# A two-helix minibinder on a CYTH domain

A phenylalanine on one of the target's strands lay beneath both helices of the starting design, with leucines and isoleucines close by. The target was a CYTH domain-containing protein from Flavobacteriales, and the design a 74-residue minibinder. All structures and binding effects here are model predictions, and experiments might show otherwise.

Target sequence: MPIEIERKYLVHKHLLPKLEVFQYHSIIQGYLSSDPNLTIRIRLKNNKAFLTFKGKTTGISRTEIEIPVDVSVADELISSFELKTLVKKRYLIPFEEILIELDVFEGPLQGLILAEIELKSEGQEIVLPDWIADDVSDREEYYNSNLINS

Starting binder: RRRRDERGGTPAERRRRRRRRRRREDIRALRILRVLIPLLERMAAAGVDPEAAEAAIEMAEDLMPEARERLRRQ

The predicted pose of the binder on its target:
């Protein structure tokens, strides 16, 4: 099974680069399961939909399986199970040898900005830009499944 | 007027609220998996990313016995 290894950070908003020069994805997502042993996410990303299964987290690593589904299936799942959703734009910001995914939340979570970096290994050393602040990877209040309920 | 779950309560009341929440989550999880597993099986049979679909079914089936066991103990 594929393994996802990532870190999540707060940012210094006043130091952010101009975001309009970067590619982004529009994301709407909800959670069919928030069980820590099996998280099941439905996500609309631009005009595509994905069903994602995430296993138990060990450190900053977890098994992740992502399967494309029809948008109509995603819409039906959101409607039939009355899922709460979160809405964000995910900017793709290259920096040094990494890609930083900067999530600018919208709607009820407007004002929240989080950065995520996927790592090749848990011990990977990375160079971070000056606008990256605290590592919040282990702070449950910043998990998307928890943010959606705030 | 405040919602009850915002105020805390006695230790016994907090334990009861946690039990009810977990029970609802388990029932919801089983209901959702009953929909998702047949969907994943149809996707695998149609050749839509069959290795990923089969792995997802395996992960989901590991969750179902745990949720059922918790519900039986109630």
């Amino acid at each position: 099974m594929p393994i996802e290894i990532e870190r999540k950070y707060l940012v210094h908003k006043h130091l952010l680069p101009k975001l309009e020069v970067f590619q982004y994805h529009s994301i709407i997502q909800g959670y069919l399961s928030s069980d820590p042993n099996l998280t099941i996410r439905i996500r609309l990303k631009n005009n595509k939909a994905f069903l994602t299964f995430k296993g138990k987290t060990t450190g900053i690593s977890r098994t992740e399986i992502e399967i494309p589904v029809d948008v109509s299936v995603a819409d039906e799942l959101i409607s039939s199970f009355e899922l709460k959703t979160l809405v964000k734009k995910r900017y793709l910001i290259p920096f040094e040898e990494i890609l930083i995914e900067l999530d600018v939340f919208e709607g009820p979570l407007q004002g929240l900005i989080l950065a995520e970096i996927e790592l090749k290994s848990e011990g990977q050393e990375i160079v971070l830009p000056d606008w990256i602040a605290d590592d919040v990877s282990d702070r449950e209040e910043y998990y998307n499944s928890n943010l959606i309920n705030s | 007027r405040r919602r009850r779950d915002e105020r805390g309560g006695t230790p016994a009341e907090r334990r009861r609220r946690r039990r009810r929440r977990r029970r609802r989550e388990d029932i919801r999880a089983l209901r959702i998996l009953r929909v998702l597993i047949p969907l994943l099986e149809r996707m695998a049979a149609a050749g839509v990313d069959p290795e990923a679909a089969e792995a997802a079914i395996e992960m989901a089936e590991d969750l179902m016995p745990e949720a059922r066991e918790r519900l039986r103990r109630q």

That residue was the target's Phe53. The binder's first helix also covered the target's Leu32, Ile40, Leu77 and Phe81, while its second ran across Leu38, Ile65 and Ile67 and formed a salt bridge to Asp35. Each round made two substitutions in the incumbent, the best design so far, so their separate effects could only be inferred.

## The loop and the hydrophobic face

Round 1 changed Asp49 to His and Ala60 to Ser, and this form was predicted to grip the target far more tightly. In the binder's loop, Asp49 had only grazed the target's Glu66 and Pro68, whereas His49 packed against Ile67 and Pro68. Trading a carboxylate near Glu66 for a ring that could cover nonpolar surface plausibly helped. Ser60, in the second helix, brushed the target's Leu38 as alanine had, and now Phe53 too. The binder's Arg28 and Arg31 lost their contacts with Phe81, and Met43 its contact with Ile67. Both substitutions were carried forward.

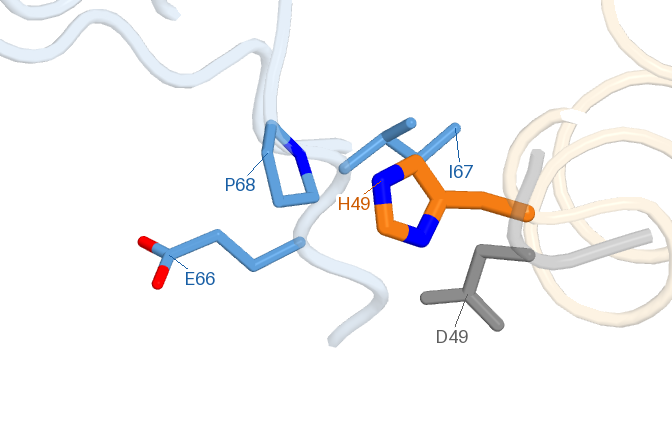
Asp49 to His beside the target's Glu66, Ile67 and Pro68, with the old side chain gray, the new one orange and target residues blue. Throughout, dashed lines are the polar contacts of just the one model drawn; a bond that most other predictions lack is treated as absent in the text.

Round 2 changed Ile32 to Trp and Leu36 to Phe, and the modelled interface came out far worse than the incumbent's. These first-helix residues had shared the target's Leu32, with isoleucine also meeting Phe81 and leucine meeting Ile40, Phe53 and Leu77. The variant could not be placed with confidence, perhaps because two aromatic rings overfilled the space.

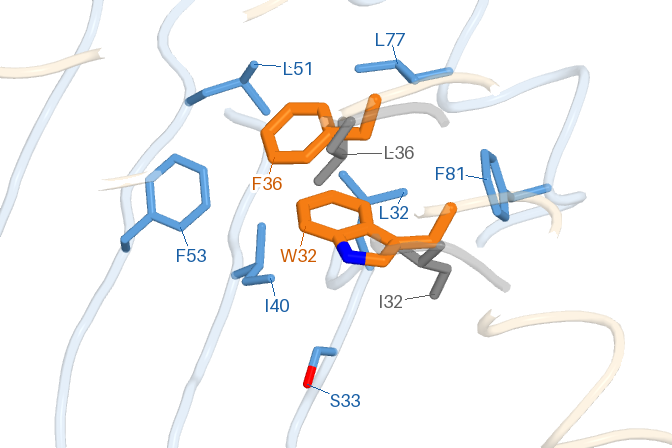
Ile32 to Trp and Leu36 to Phe near the target's Leu32, Phe53 and Phe81.

For round 3, Arg2 to Lys with Ile32 to Leu, predicted binding deteriorated. Position 2 made no lasting contact either way. The new leucine kept both of isoleucine's partners, and the binder's Arg31 regained Phe81, but its Leu36 lost the target's Leu32. Moving a methyl branch may have disturbed the neighboring packing.

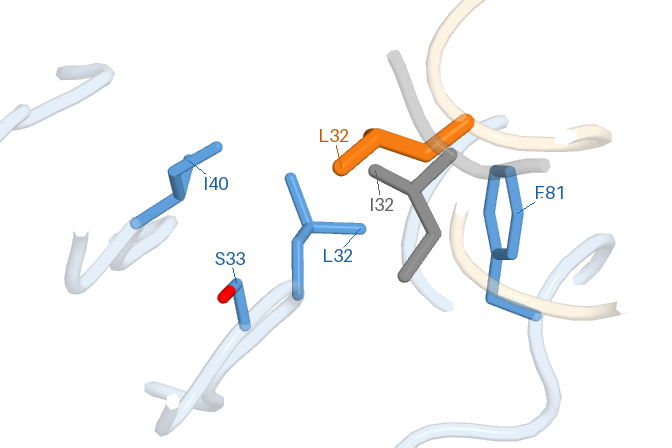
Ile32 to Leu among the target's Leu32, Ser33, Ile40 and Phe81.

The round 4 form, Met43 to Tyr with Ala52 to Phe, was expected to hold the target far less tightly. Met43, in the first helix, had rested on the target's Val69, and Ala52, in the second, on Ile67. No reliable pose emerged. An alanine already touching the target probably left little room for a ring.

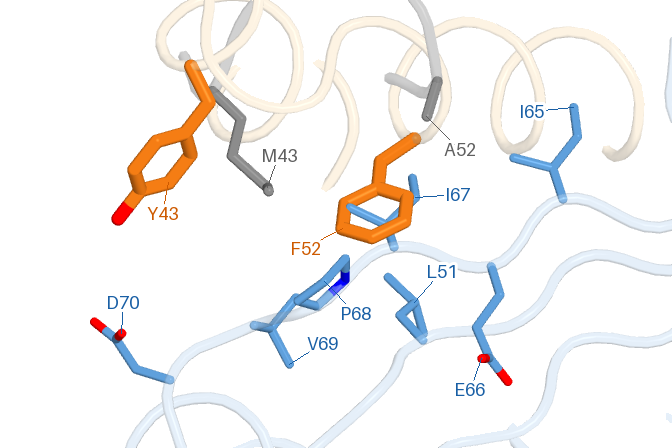
Met43 to Tyr and Ala52 to Phe, laid onto the earlier pose near the target's Ile67 and Val69.

Round 5, Met43 to Leu with Glu66 to Asp, gave a poorer predicted interface. Leucine only skimmed the target's Ile67 and Val69, where methionine had packed on Val69. In the second helix, aspartate lost glutamate's faint contact with the target's Asn37. Both shorter side chains seemed to lack reach.

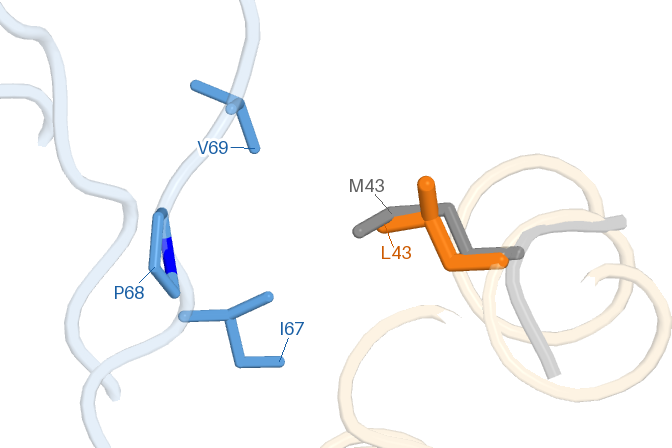
Met43 to Leu beside the target's Ile67, Pro68 and Val69.

## Around the target's Asp35 and Phe53

With Arg2 to Glu and Asp26 to Tyr in round 6, computed binding weakened. Position 2 stayed clear of the target. Asp26, in the first helix, had sat near the like charge of the target's Asp35, and tyrosine packed against that residue instead. Removing a repulsion would ordinarily help, so the contacts left this loss unexplained.

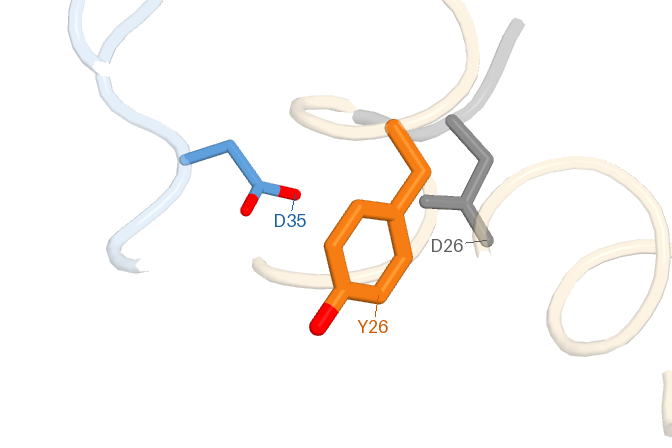
Asp26 to Tyr next to the target's Asp35.

Round 7 changed Leu36 to Met and Ser60 to Phe, and the predicted grip was far looser. The variant found no dependable pose. It had given up a leucine nested among the target's Leu32, Ile40, Phe53 and Leu77, and put a ring where serine just reached Leu38 and Phe53. Either change could have upset the fit.

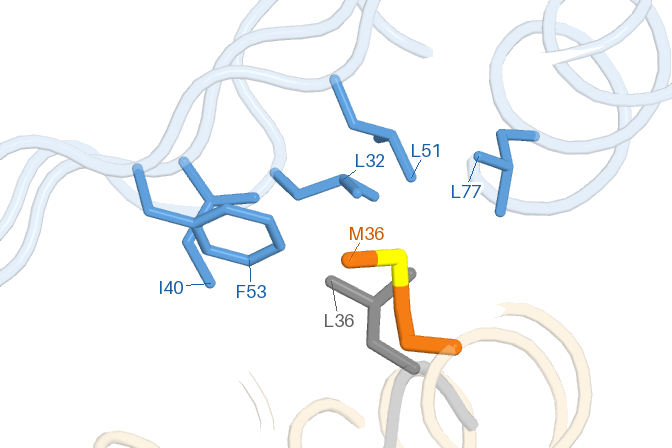
Leu36 to Met among the target's Leu32, Ile40, Phe53 and Leu77.

For round 8, Leu40 to Met with Leu63 to Val, the modelled interface fell short of the incumbent's. Met40, in the first helix, kept the target's Phe53 and added Ile67, while Val63, in the second, stayed on Leu38. The binder's Leu33 gained packing on Leu38, but Ala52 lost Ile67. Valine's poorer fit to a helix may have offset the additions.

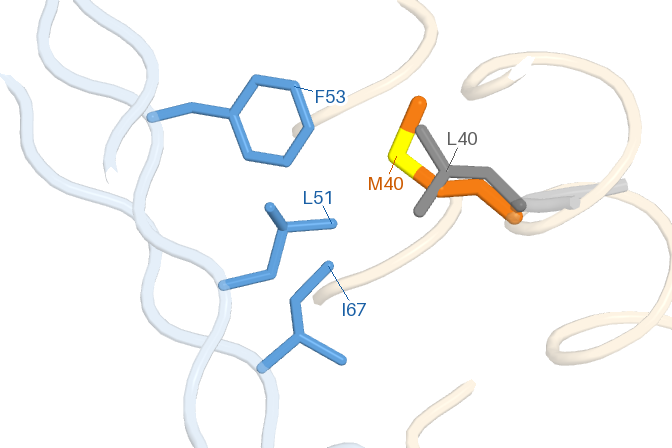
Leu40 to Met near the target's Leu51, Phe53 and Ile67.

In round 9, Leu33 to Phe with Met43 to Trp, predicted binding deteriorated sharply. Phe33, in the first helix, pressed on the target's Leu38 and Ile40, which leucine had only grazed, and Trp43 covered Ile67 as well as Val69. These added contacts did not explain the result, though the bulk may have strained the fit.

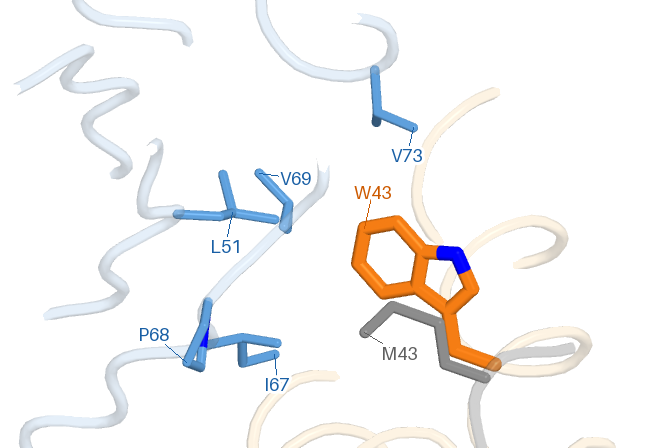
Met43 to Trp near the target's Ile67, Val69 and Val73.

The round 10 form, Ala56 to Ser with Leu63 to Met, was computed to bind far less tightly. Ser56, in the second helix, still lay on the target's Phe53, and Met63 reached Asp35 in addition to Leu38, but the binder's Ala55 lost Ile65. Burying a hydroxyl against a nonpolar ring may have been costly.

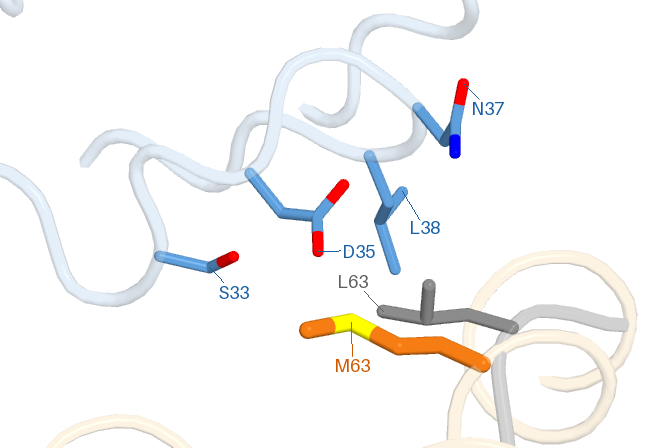
Leu63 to Met beside the target's Asp35, Asn37 and Leu38.

## The rim, the helix ends and the target's Ile67

Round 11 changed Ala29 to Leu and Pro50 to Ala, and the predicted interface was better than the incumbent's. Ala29, in the first helix, had made no lasting contact, while leucine lightly touched the target's Ser33, Asp35 and Leu38. Position 50, at the start of the second helix, stayed off the target, but the binder's Met43 recovered Ile67. Extra cover at the rim or a freer backbone could have been responsible. Both substitutions entered the incumbent.

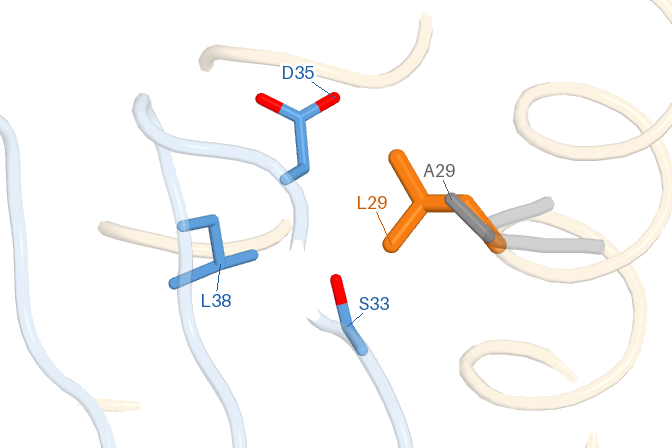
Ala29 to Leu near the target's Ser33, Asp35 and Leu38.

For round 12, Arg1 to Ser with Arg73 to Ala, expected binding persisted essentially unchanged. Neither end of the binder engaged the target before or after, which fitted the outcome. The incumbent was retained.

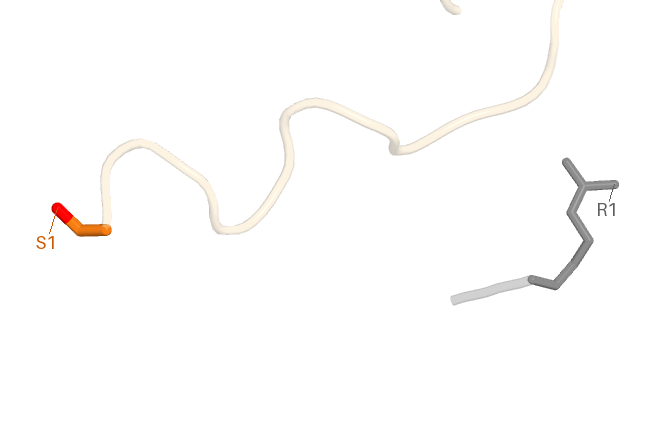
Arg1 to Ser, with the old binder laid onto the new pose and no target residue close enough to draw.

Round 13 changed Ala53 to Asn and Ala55 to Tyr, and the modelled grip was much weaker. In the second helix, Asn53 packed on the target's Ile67, which alanine had only brushed, and Tyr55 added Met1 to its contact with Ile65. However, the binder's Met43 lost Ile67 and its Met59 lost Ile65. The larger side chains appeared to displace their neighbors.

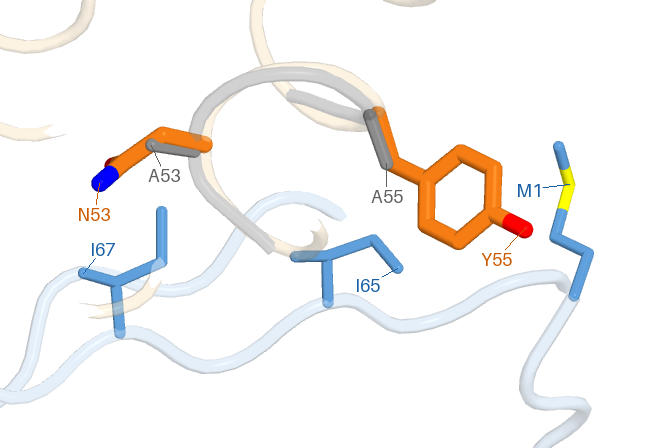
Ala53 to Asn and Ala55 to Tyr near the target's Met1, Ile65 and Ile67.

Round 14, Leu29 to Gln with Arg31 to Leu, gave a less favorable predicted interface. Glutamine kept leucine's light contacts with a more polar side chain. Arg31 had packed on the target's Phe81 in this incumbent, and leucine did not, suggesting that arginine's long carbon stem had been useful.

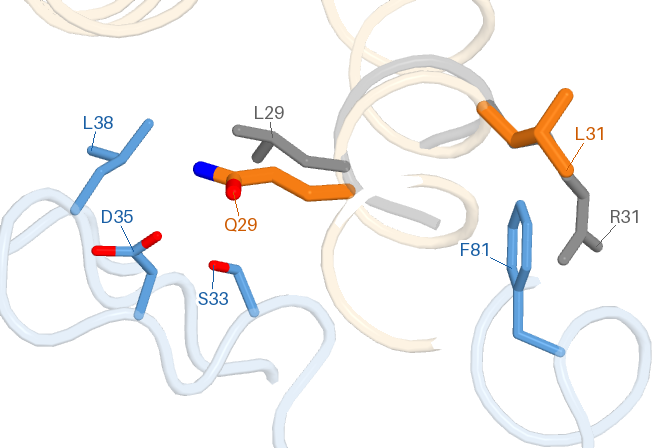
Leu29 to Gln and Arg31 to Leu near the target's Ser33, Asp35, Leu38 and Phe81.

With Arg2 to Glu and Pro38 to Arg in round 15, computed binding improved. Neither position held a steady contact, before or after. Elsewhere, the binder's Arg28 packed on the target's Phe81 and hydrogen-bonded to its backbone, and Leu29 settled on Ser33, although Leu36 lost Phe53 and Leu63 lost Asn37. Glu2 had also appeared in the unsuccessful round 6, so the likelier cause was removing a proline, which tends to kink helices, from within the first helix. Both substitutions were kept.

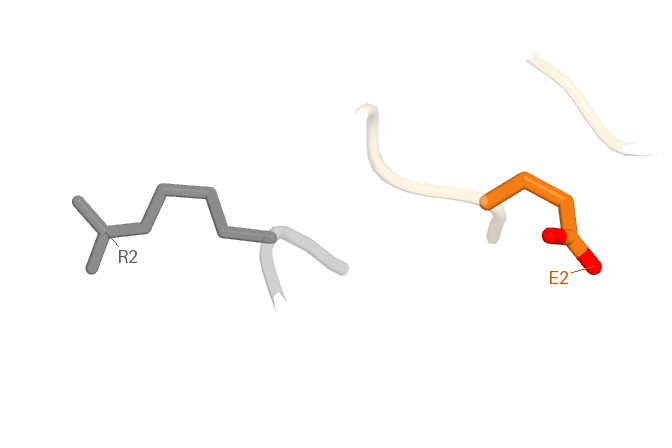
Arg2 to Glu, with the old binder laid onto the new pose and no target residue within drawing range.

The round 16 form, Leu39 to Phe with Ala53 to Ile, was predicted to hold on far less tightly. Leu39, in the first helix, had packed on the target's Val73, and Ala53 had skimmed Ile67. No credible pose was found, again suggesting crowding.

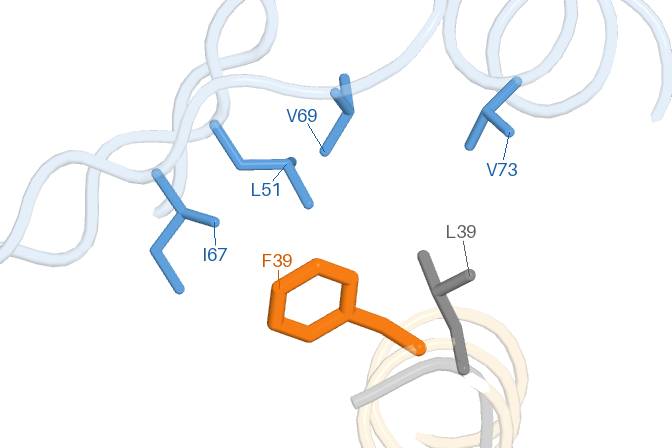
Leu39 to Phe, laid onto the earlier pose near the target's Leu51, Ile67, Val69 and Val73.

## What the target asked of a binder

The best design came from round 15 and was predicted to bind far better than the start, with a confidently modelled interface. It carried Glu2, Leu29, Arg38, His49, Ala50 and Ser60.

Final binder: RERRDERGGTPAERRRRRRRRRRREDIRLLRILRVLIRLLERMAAAGVHAEAAEAAIEMSEDLMPEARERLRRQ

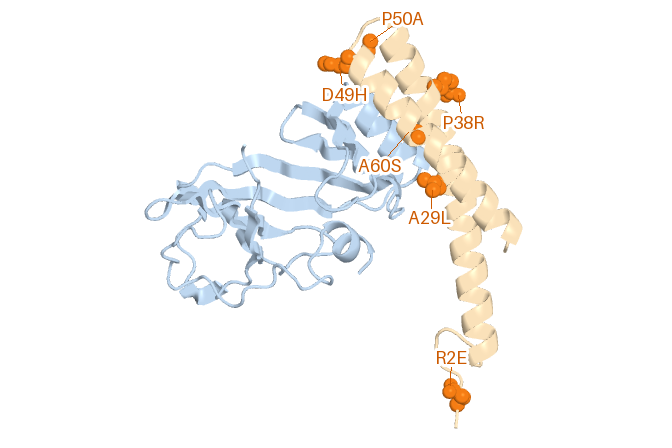
The final complex, with the target pale blue, the binder pale orange and side chains that differ from the start as orange spheres.

The predictions favored aliphatic side chains on the first helix: Ile32 and Val35 on the target's Phe81, Leu36 among its Leu32, Ile40 and Leu77, Leu39 on Val73, Leu40 on Phe53, and flexible Met43 across Ile67 and Val69. On the second helix, they favored alanines at 52, 53, 55 and 56, close to the target's strands, alongside Met59 spanning Phe53 and Ile65, and Leu63 on Leu38.

At the rim, the preferred design set His49 on the target's Ile67 and Pro68, Leu29 on Ser33, Arg28 on Phe81 and Arg70 against Asp35, and it lacked the prolines at 38 and 50. The main thing to avoid was added bulk in the packed face: every pair that put an aromatic ring there was predicted to bind far worse, even when it made new contacts.